The target is a YdhG-like domain-containing protein from Eubacteriales.

Target sequence: MVHVTLTERIPEVPRITTVDAYIAEYNGDIQERLKKLRKLILDCSPDITEKISWGMPTFVLRGNLVHFSAQKRHIGFHPAPSAIEAFTSRLSGYKYSKGTVQFPNDKPIPYDLVREMVQFRVLENTAKGKRTEVL

Starting minibinder sequence: QNYGDDNVDVYVDLNAKEKYLDVDITLKDNGGRTYSFRLYYDDYPVEADNPNIMYVDVYEDDDELYVDVYIEDNGVQERVRFVVDLEELEKLQ

Structure prediction before any mutation:
Amino acid sequence: MVHVTLTERIPEVPRITTVDAYIAEYNGDIQERLKKLRKLILDCSPDITEKISWGMPTFVLRGNLVHFSAQKRHIGFHPAPSAIEAFTSRLSGYKYSKGTVQFPNDKPIPYDLVREMVQFRVLENTAKGKRTEVL
Amino acid sequence: QNYGDDNVDVYVDLNAKEKYLDVDITLKDNGGRTYSFRLYYDDYPVEADNPNIMYVDVYEDDDELYVDVYIEDNGVQERVRFVVDLEELEKLQ
Repeated sequence: MVHVTLTERIPEVPRITTVDAYIAEYNGDIQERLKKLRKLILDCSPDITEKISWGMPTFVLRGNLVHFSAQKRHIGFHPAPSAIEAFTSRLSGYKYSKGTVQFPNDKPIPYDLVREMVQFRVLENTAKGKRTEVL
Repeated sequence: QNYGDDNVDVYVDLNAKEKYLDVDITLKDNGGRTYSFRLYYDDYPVEADNPNIMYVDVYEDDDELYVDVYIEDNGVQERVRFVVDLEELEKLQ
């Protein structure tokens, strides 16, 4: 019933292959936000590595851990559905969807909350690896 | 290259009383598999039983609602964007 005005499948863009290159596409306050997020995520564990997946900064610890992306009016933070569910009571001031919470460009990013969500995901992935190892 | 052919079918049904969209995404080059979810378009909660829908990001621009759906199926990563006219949604409410 609802008219869809555009539908597209978005291929990966090989030109942006590193987090450095991704962040370099932005400037000003947005670029500073991306740099802070990157540092904060990497600081949560020395075992975290980074890559580009789905065209966005992707952080890895025994599988995909978290992602972020810059959009026109917000930064999308993707800590997976489990983290969104676990932190719902603290997300009431933000719009969120499956595995994603939005940080509007005109509001401060709650970096302490982001750190806690990343730490939750670190514990989750570490525990998951232990179960997979037994099997 | 994520396009064996260029056809992605997106079907969207509105429930105006409960304020959600039921979405079906079909990737024809993946055996015609369909990925379905429900999007509440005020605050963007999603209900999906399909584990292959990894993330959904939603944003408004110029009276349009953009929906990005991140799909991972058998190690293949797909990103599908569709757009819905917000004026149409408002008329149906």

Every structure and binding outcome here is a computed prediction, not a measurement.

Q: The first mutant of the starting binder combines p.Glu64Gln, p.Asp85Ile and p.Leu89Ile. Glu64 grazes target Thr5, Asp85 grazes target His3 and Thr5, and Leu89 rests on target Val2. How does it compare?

A: It ranks about level, so the starting sequence remains the working design. Ile85 pairs its backbone with target His3 and packs against His3 and Thr5, but Ile89 only brushes target Met1, and Gln64 has no steady partner. Gains and losses may cancel.

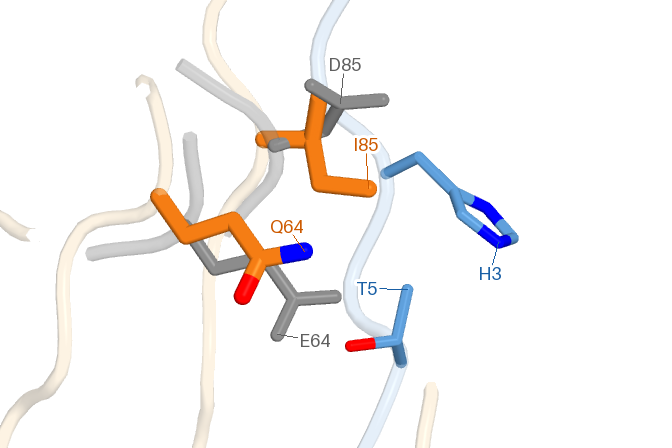
Binder mutations p.Asp85Ile and p.Glu64Gln near target His3 and Thr5, with old side chains gray, new ones orange and target residues blue. Dashes in these pictures mark polar contacts in a single prediction; only those that persist from model to model count as bonds in the text.

Q: Binder Tyr55 lies against target Trp54, His67, His78 and Gly99 and hydrogen-bonds to His67. What does p.Tyr55Met do?

A: Predicted binding is essentially unchanged, and the mutation is set aside. Methionine still touches target Trp54, His67 and His78, suggesting that a flexible nonpolar chain can stand in for the ring and its hydrogen bond.

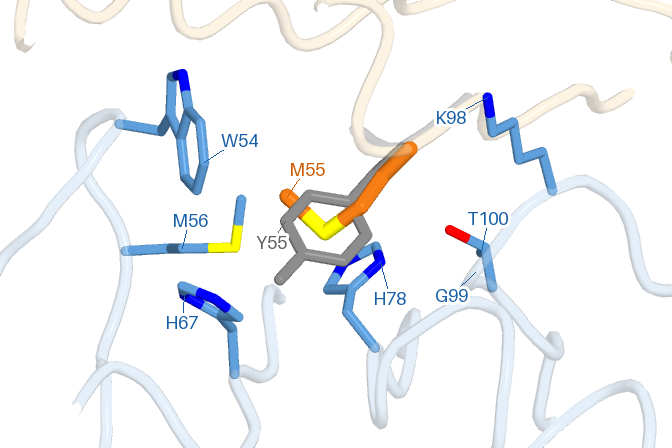
Binder mutation p.Tyr55Met among target Trp54, Met56, His67 and His78.

Q: Binder Leu21 only brushes target Val2, while Tyr59 packs against target His74. What follows from p.Leu21Tyr with p.Tyr59Trp?

A: This mutant is expected to be a stronger binder and becomes the working design. Trp59 spans target Gln71 and His74, whereas Tyr21 makes no lasting contact. Elsewhere, the backbones of binder Ala48 and Asn50 gain hydrogen bonds to target Lys98. The broader indole ring is a plausible cause, though the mutations are not separated.

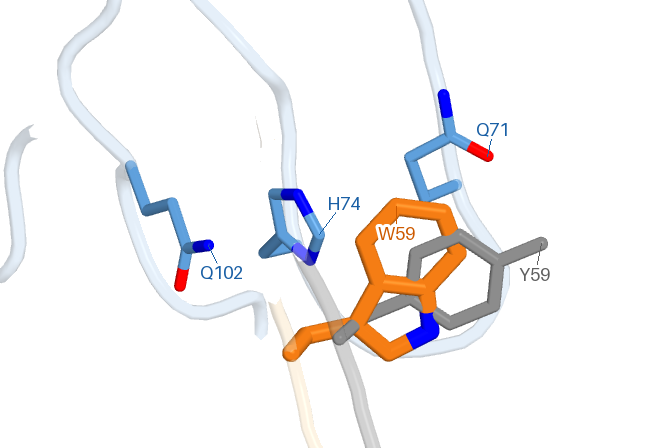
Binder mutation p.Tyr59Trp beside target Gln71, His74 and Gln102.

Q: Binder Asn2 now sits against target Thr7, and Trp59 against target Gln71 and His74. How does p.Asn2Asp with p.Trp59Tyr fare?

A: It ranks lower and is dropped. Asp2 only skims target His3, Val4 and Thr5, Tyr59 keeps His74 but loses Gln71, and the recently gained bonds to target Lys98 disappear. This fits a preference for tryptophan at position 59, although Asp2 may share the blame.

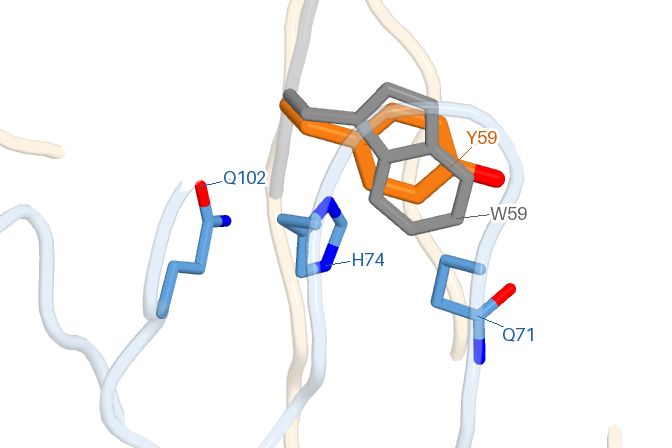
Binder mutation p.Trp59Tyr beside target Gln71, His74 and Gln102.

Q: Binder Met54 touches target Trp54. Binder Tyr55 contacts target Trp54, His67, His78, Ala80 and Gly99, with a hydrogen bond to His67. What about p.Met54Lys plus p.Tyr55Phe?

A: The ranking hardly moves, and the working design stays as it is. Lys54 still lies on the target tryptophan, presumably through its hydrocarbon stem. Phe55 preserves the tyrosine's packing, again suggesting that the hydroxyl is dispensable.

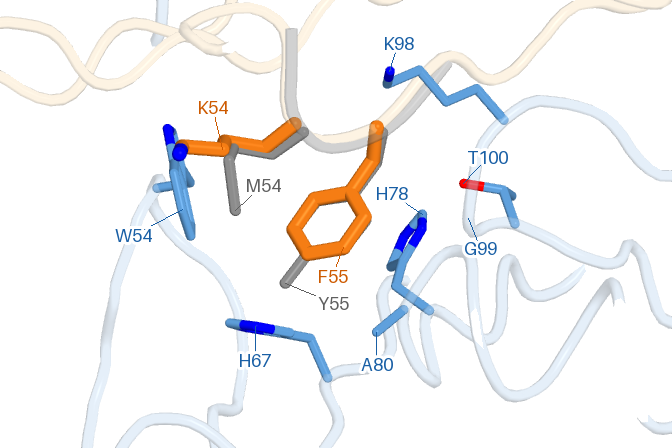
Binder mutations p.Tyr55Phe and p.Met54Lys near target Trp54, His67 and His78.

Q: Binder Gln77 also leans on target Trp54. What is the effect of p.Gln77Glu alone?

A: The mutant ranks higher, and Glu77 joins the working design. It keeps the tryptophan contact and adds a hydrogen bond to target Ser53, while binder Leu92 settles against target Val2. Glutamate is nearly the same shape as glutamine but a better hydrogen-bond acceptor, which probably suits the serine.

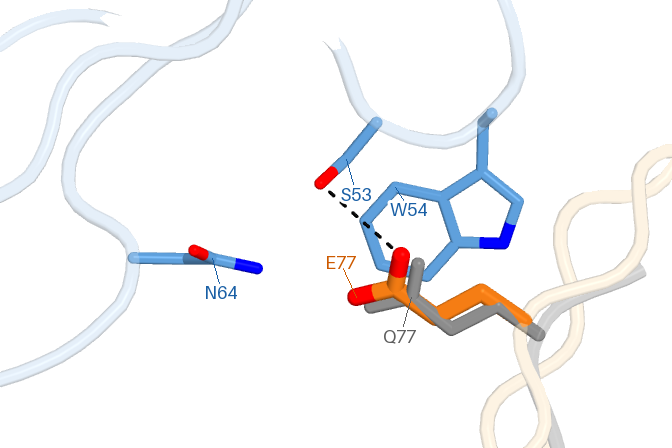
Binder mutation p.Gln77Glu near target Ser53, Trp54 and Asn64.

Q: Binder Met54 contacts target Trp54, and Tyr70 contacts target Trp54, Met56 and His78. Binder Val83 pairs its backbone with target Thr5 and Leu6 and packs on Leu6. How do p.Met54Lys, p.Tyr70Phe and p.Val83Ala do together?

A: They are expected to make a weaker binder and are not kept. Lys54 and Phe70 retain their partners, but Ala83 loses the backbone pairing and only grazes target Val4 and Thr7. Alanine is smaller than valine and less suited to a strand, so it is a reasonable suspect.

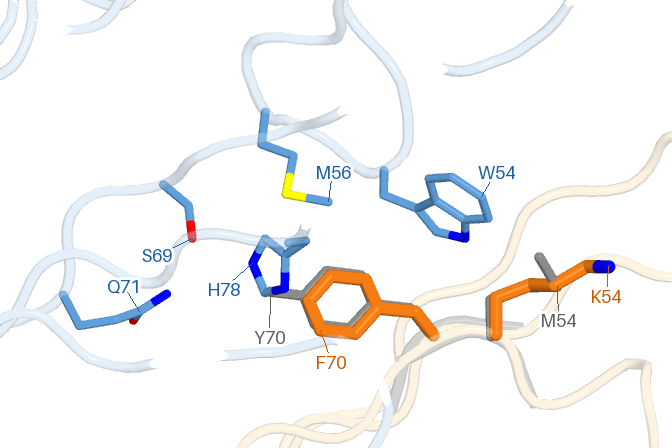
Binder mutations p.Tyr70Phe and p.Met54Lys near target Trp54, Met56 and His78.

Q: Binder Asp42 has no steady target partner, while Tyr70 and Val83 sit as just described. What if p.Asp42Glu accompanies p.Tyr70Phe and p.Val83Ala?

A: This mutant also ranks below the working design and is discarded. Glu42 finds no partner, and Phe70 keeps its packing. Ala83 holds the backbone pairing this time but still lacks the side-chain contact with target Leu6. That missing contact could explain both results, though the loss of the Tyr70 hydroxyl is also common to them.

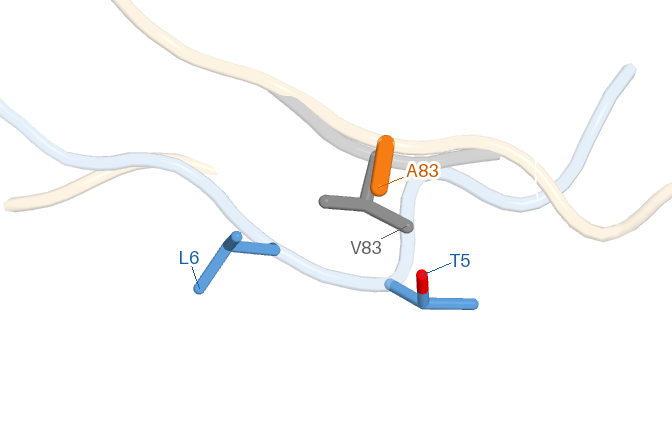
Binder mutation p.Val83Ala beside target Thr5 and Leu6.

Q: Binder Gly4 scarcely reaches target Thr7, Tyr55 occupies its site by target Trp54, His67 and His78, and Asp61 forms salt bridges with target Lys72 and Arg73. What comes of p.Gly4Tyr, p.Tyr55Met and p.Asp61Glu?

A: A stronger binder is predicted, and all three mutations enter the working design. Tyr4 lies along target Val4, Thr5 and Leu6 and hydrogen-bonds to the Val4 backbone, while binder Tyr3 gains backbone pairing with target Thr7. Met55 now reaches target Met56 too, and Glu61 packs on target Lys72 without the salt bridges. Since Met55 alone made no difference earlier, the added surface of Tyr4 is the likeliest contributor, though it is not tested separately.

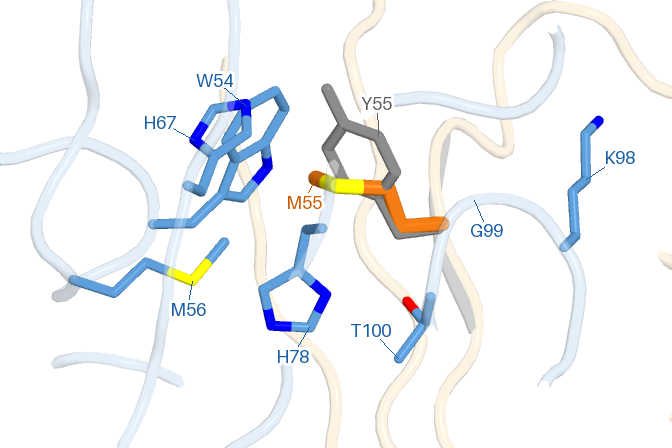
Binder mutation p.Tyr55Met among target Trp54, Met56, His67 and His78.

Q: Leu92, in the binder's helix, rests against target Val2. How does p.Leu92Ile compare?

A: It ranks lower, so leucine stays. Ile92 hardly reaches target Val2, and binder Tyr3 loses its packing on target Glu8. Isoleucine branches closer to the backbone and is less favorable in helices, so shape seems to matter here as well as hydrophobicity.

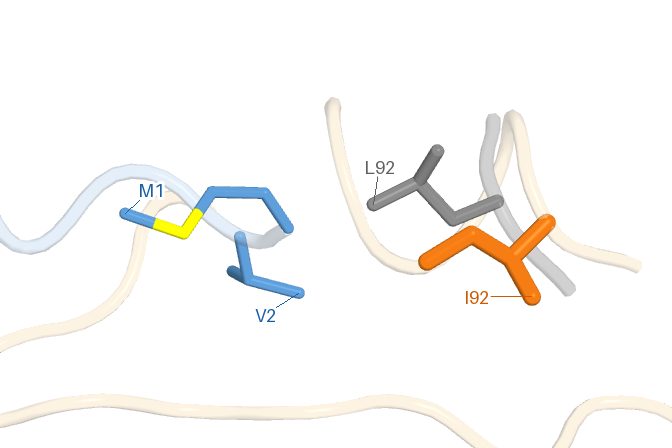
Binder mutation p.Leu92Ile near target Met1 and Val2.

Q: Binder Glu61 touches target Lys72, and Glu72 touches target Trp54. Binder Arg81 packs on target Leu6, pairs its backbone with Glu8 and hydrogen-bonds to Gln71. What do p.Glu61Asp, p.Glu72Leu and p.Arg81Met produce?

A: The result is expected to be a weaker binder, and it is left behind. Asp61 regains its salt bridges and Leu72 stays on the tryptophan, but Met81 keeps only the backbone pairing. Binder Tyr4 also loses its packing on target residues 4 to 6. Those losses may outweigh the restored charge pairs.

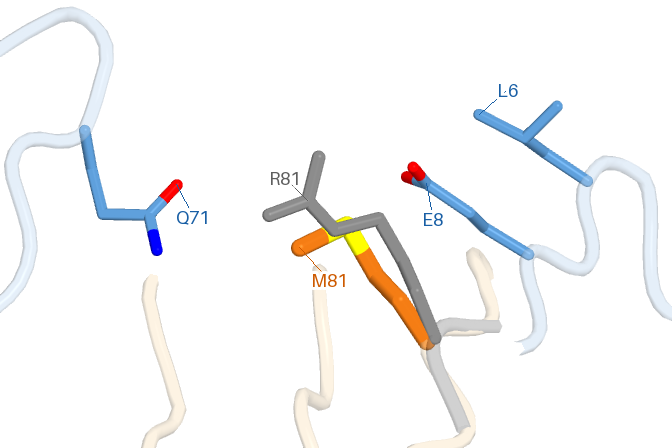
Binder mutation p.Arg81Met near target Leu6, Glu8 and Gln71.

Q: The backbone of binder Ile53 hydrogen-bonds to target Lys98, and binder Val84 packs against target Val2. What happens with p.Ile53Lys and p.Val84Ile?

A: The mutant ranks far lower and is not carried forward. Lys53 has no stable contact, Ile84 only skims target residues 2 to 4, and binder residues 2 to 4 lose contacts with the target's N-terminal stretch. A positive charge near target Lys98 or extra bulk at position 84 could each disturb the fit.

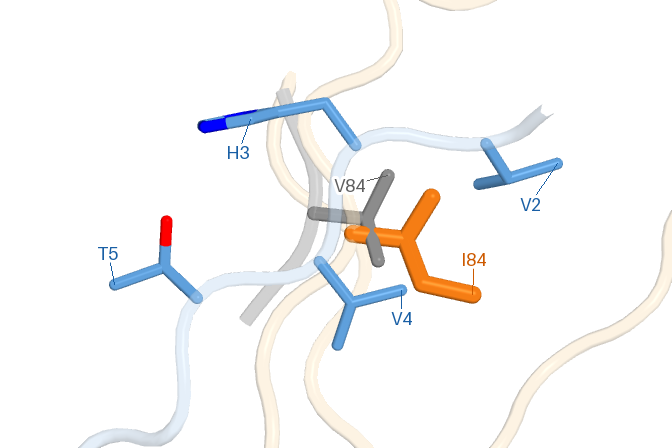
Binder mutation p.Val84Ile near target Val2, His3, Val4 and Thr5.

Q: Binder Asn2 contacts target Thr5, Met54 contacts target Trp54, and Arg79 contacts target Ile10 and Trp54. Where do p.Asn2Lys, p.Met54Leu and p.Arg79Lys leave the design?

A: Predicted binding weakens, and the working design stands. Lys2 loosens on target Thr5, and binder Asp5 loses its salt bridge to target Arg9. Leu54 and Lys79 keep their packing, with Lys79 adding backbone pairing to target Ile10. The contacts point tentatively to the binder's N-terminus without singling out a mutation.

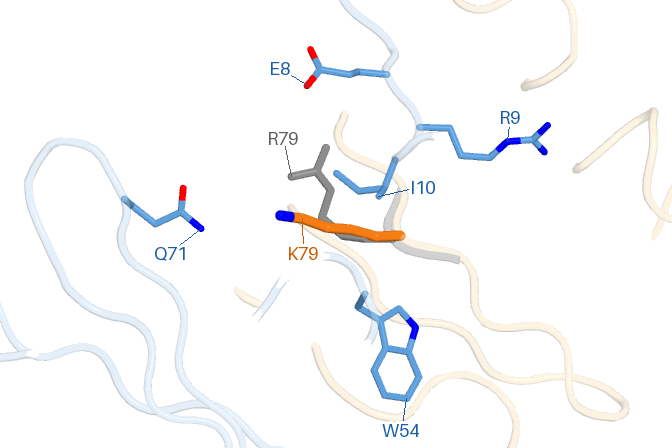
Binder mutation p.Arg79Lys near target Arg9, Ile10 and Trp54.

Q: Binder Val80 lies against target Arg9. What does p.Val80His do?

A: A much weaker binder is expected, so valine is retained. His80 touches target Leu6 as well as Arg9, but the binder shifts on the target, and its Asn2 and Tyr3 lose contacts with target Thr5, Thr7 and Glu8. The larger, more polar ring probably cannot fit without rearranging the strand pairing.

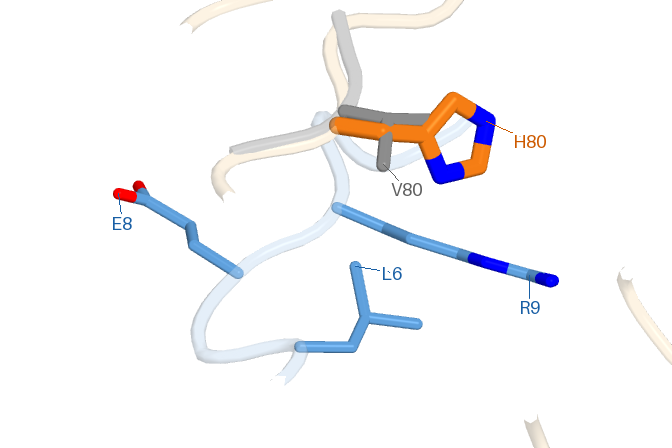
Binder mutation p.Val80His near target Leu6, Glu8 and Arg9.

Q: Binder Tyr4 covers target Val4, Thr5 and Leu6, Glu61 touches target Lys72, and Arg81 engages target Leu6, Glu8 and Gln71. How do p.Tyr4Trp, p.Glu61Ser and p.Arg81Glu fare?

A: This combination ranks far below the working design and is dropped. Ser61 hydrogen-bonds to target Arg73, but Trp4 only brushes target Leu6, and Glu81 only brushes target Gln71. Binder Asp5 loses its backbone bonds to target Thr7. Tryptophan may fit poorly in the tyrosine's place, and Glu81 may be repelled by target Glu8, but their effects cannot be separated.

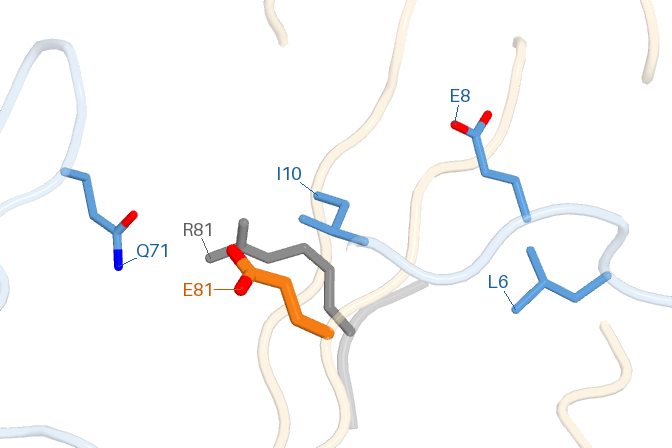
Binder mutation p.Arg81Glu near target Leu6, Glu8, Ile10 and Gln71.

Q: Binder Ile53 meets target Lys98 through a backbone hydrogen bond. What is the effect of p.Ile53Gln alone?

A: Much weaker binding is predicted, and isoleucine stays. Gln53 has no steady partner, and binder Asn2 and Tyr3 again lose target contacts. Because neutral glutamine does this, charge alone is unlikely to explain the earlier lysine result. Isoleucine may hold its loop in shape, although the contacts do not explain the distant losses.

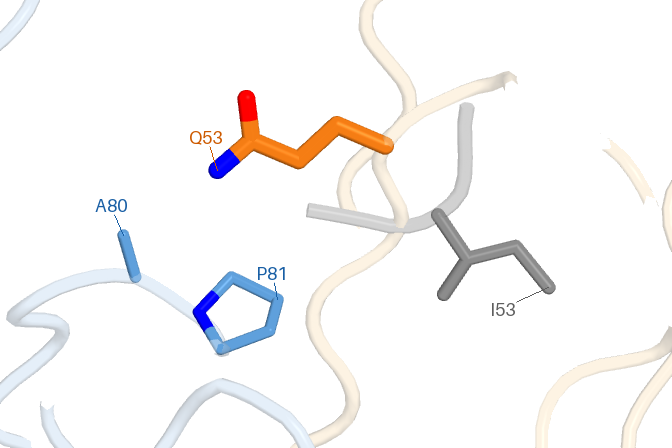
Binder mutation p.Ile53Gln near target Ala80 and Pro81, with the old binder laid onto the new pose.

The best design overall carries p.Gly4Tyr, p.Leu21Tyr, p.Tyr55Met, p.Tyr59Trp, p.Asp61Glu and p.Gln77Glu. It is expected to be a much stronger binder than the start, and its interface is modelled with confidence.

Final sequence: QNYYDDNVDVYVDLNAKEKYYDVDITLKDNGGRTYSFRLYYDDYPVEADNPNIMMVDVWEEDDELYVDVYIEDNGVEERVRFVVDLEELEKLQ

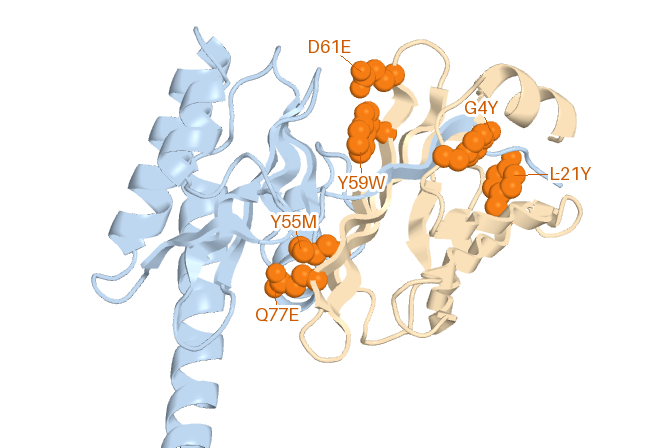
The whole final complex, with the target pale blue, the binder pale orange and side chains that differ from the start as orange spheres.

The predictions favor a binder that pairs its backbone with the target's N-terminal stretch, from Val2 to Glu8, and covers the side chains there. On the binder, that means tyrosine at 4, valine at 80 and leucine at 92. Arg81 and Val83 also look worth keeping against target Leu6, though they are only changed alongside other residues. Binder Asp5, Asp29 and Glu78 complement the charge of target Arg9.

Around target Trp54, His67 and His78, the models favor nonpolar packing, with methionine, phenylalanine or tyrosine all acceptable at binder position 55. Glutamate at 77 suits target Ser53, and tryptophan at 59 appears to suit target Gln71 and His74. Salt bridges from position 61 seem optional, while the loop beside target Lys98 does best with isoleucine at 53.

The predictions argue against lysine or glutamine at 53, histidine at 80, isoleucine at 92, and phenylalanine at 70 combined with alanine at 83. Most lower-ranking mutants loosen contact with the target's N-terminal stretch, so a new contact is unlikely to pay if it comes at that price.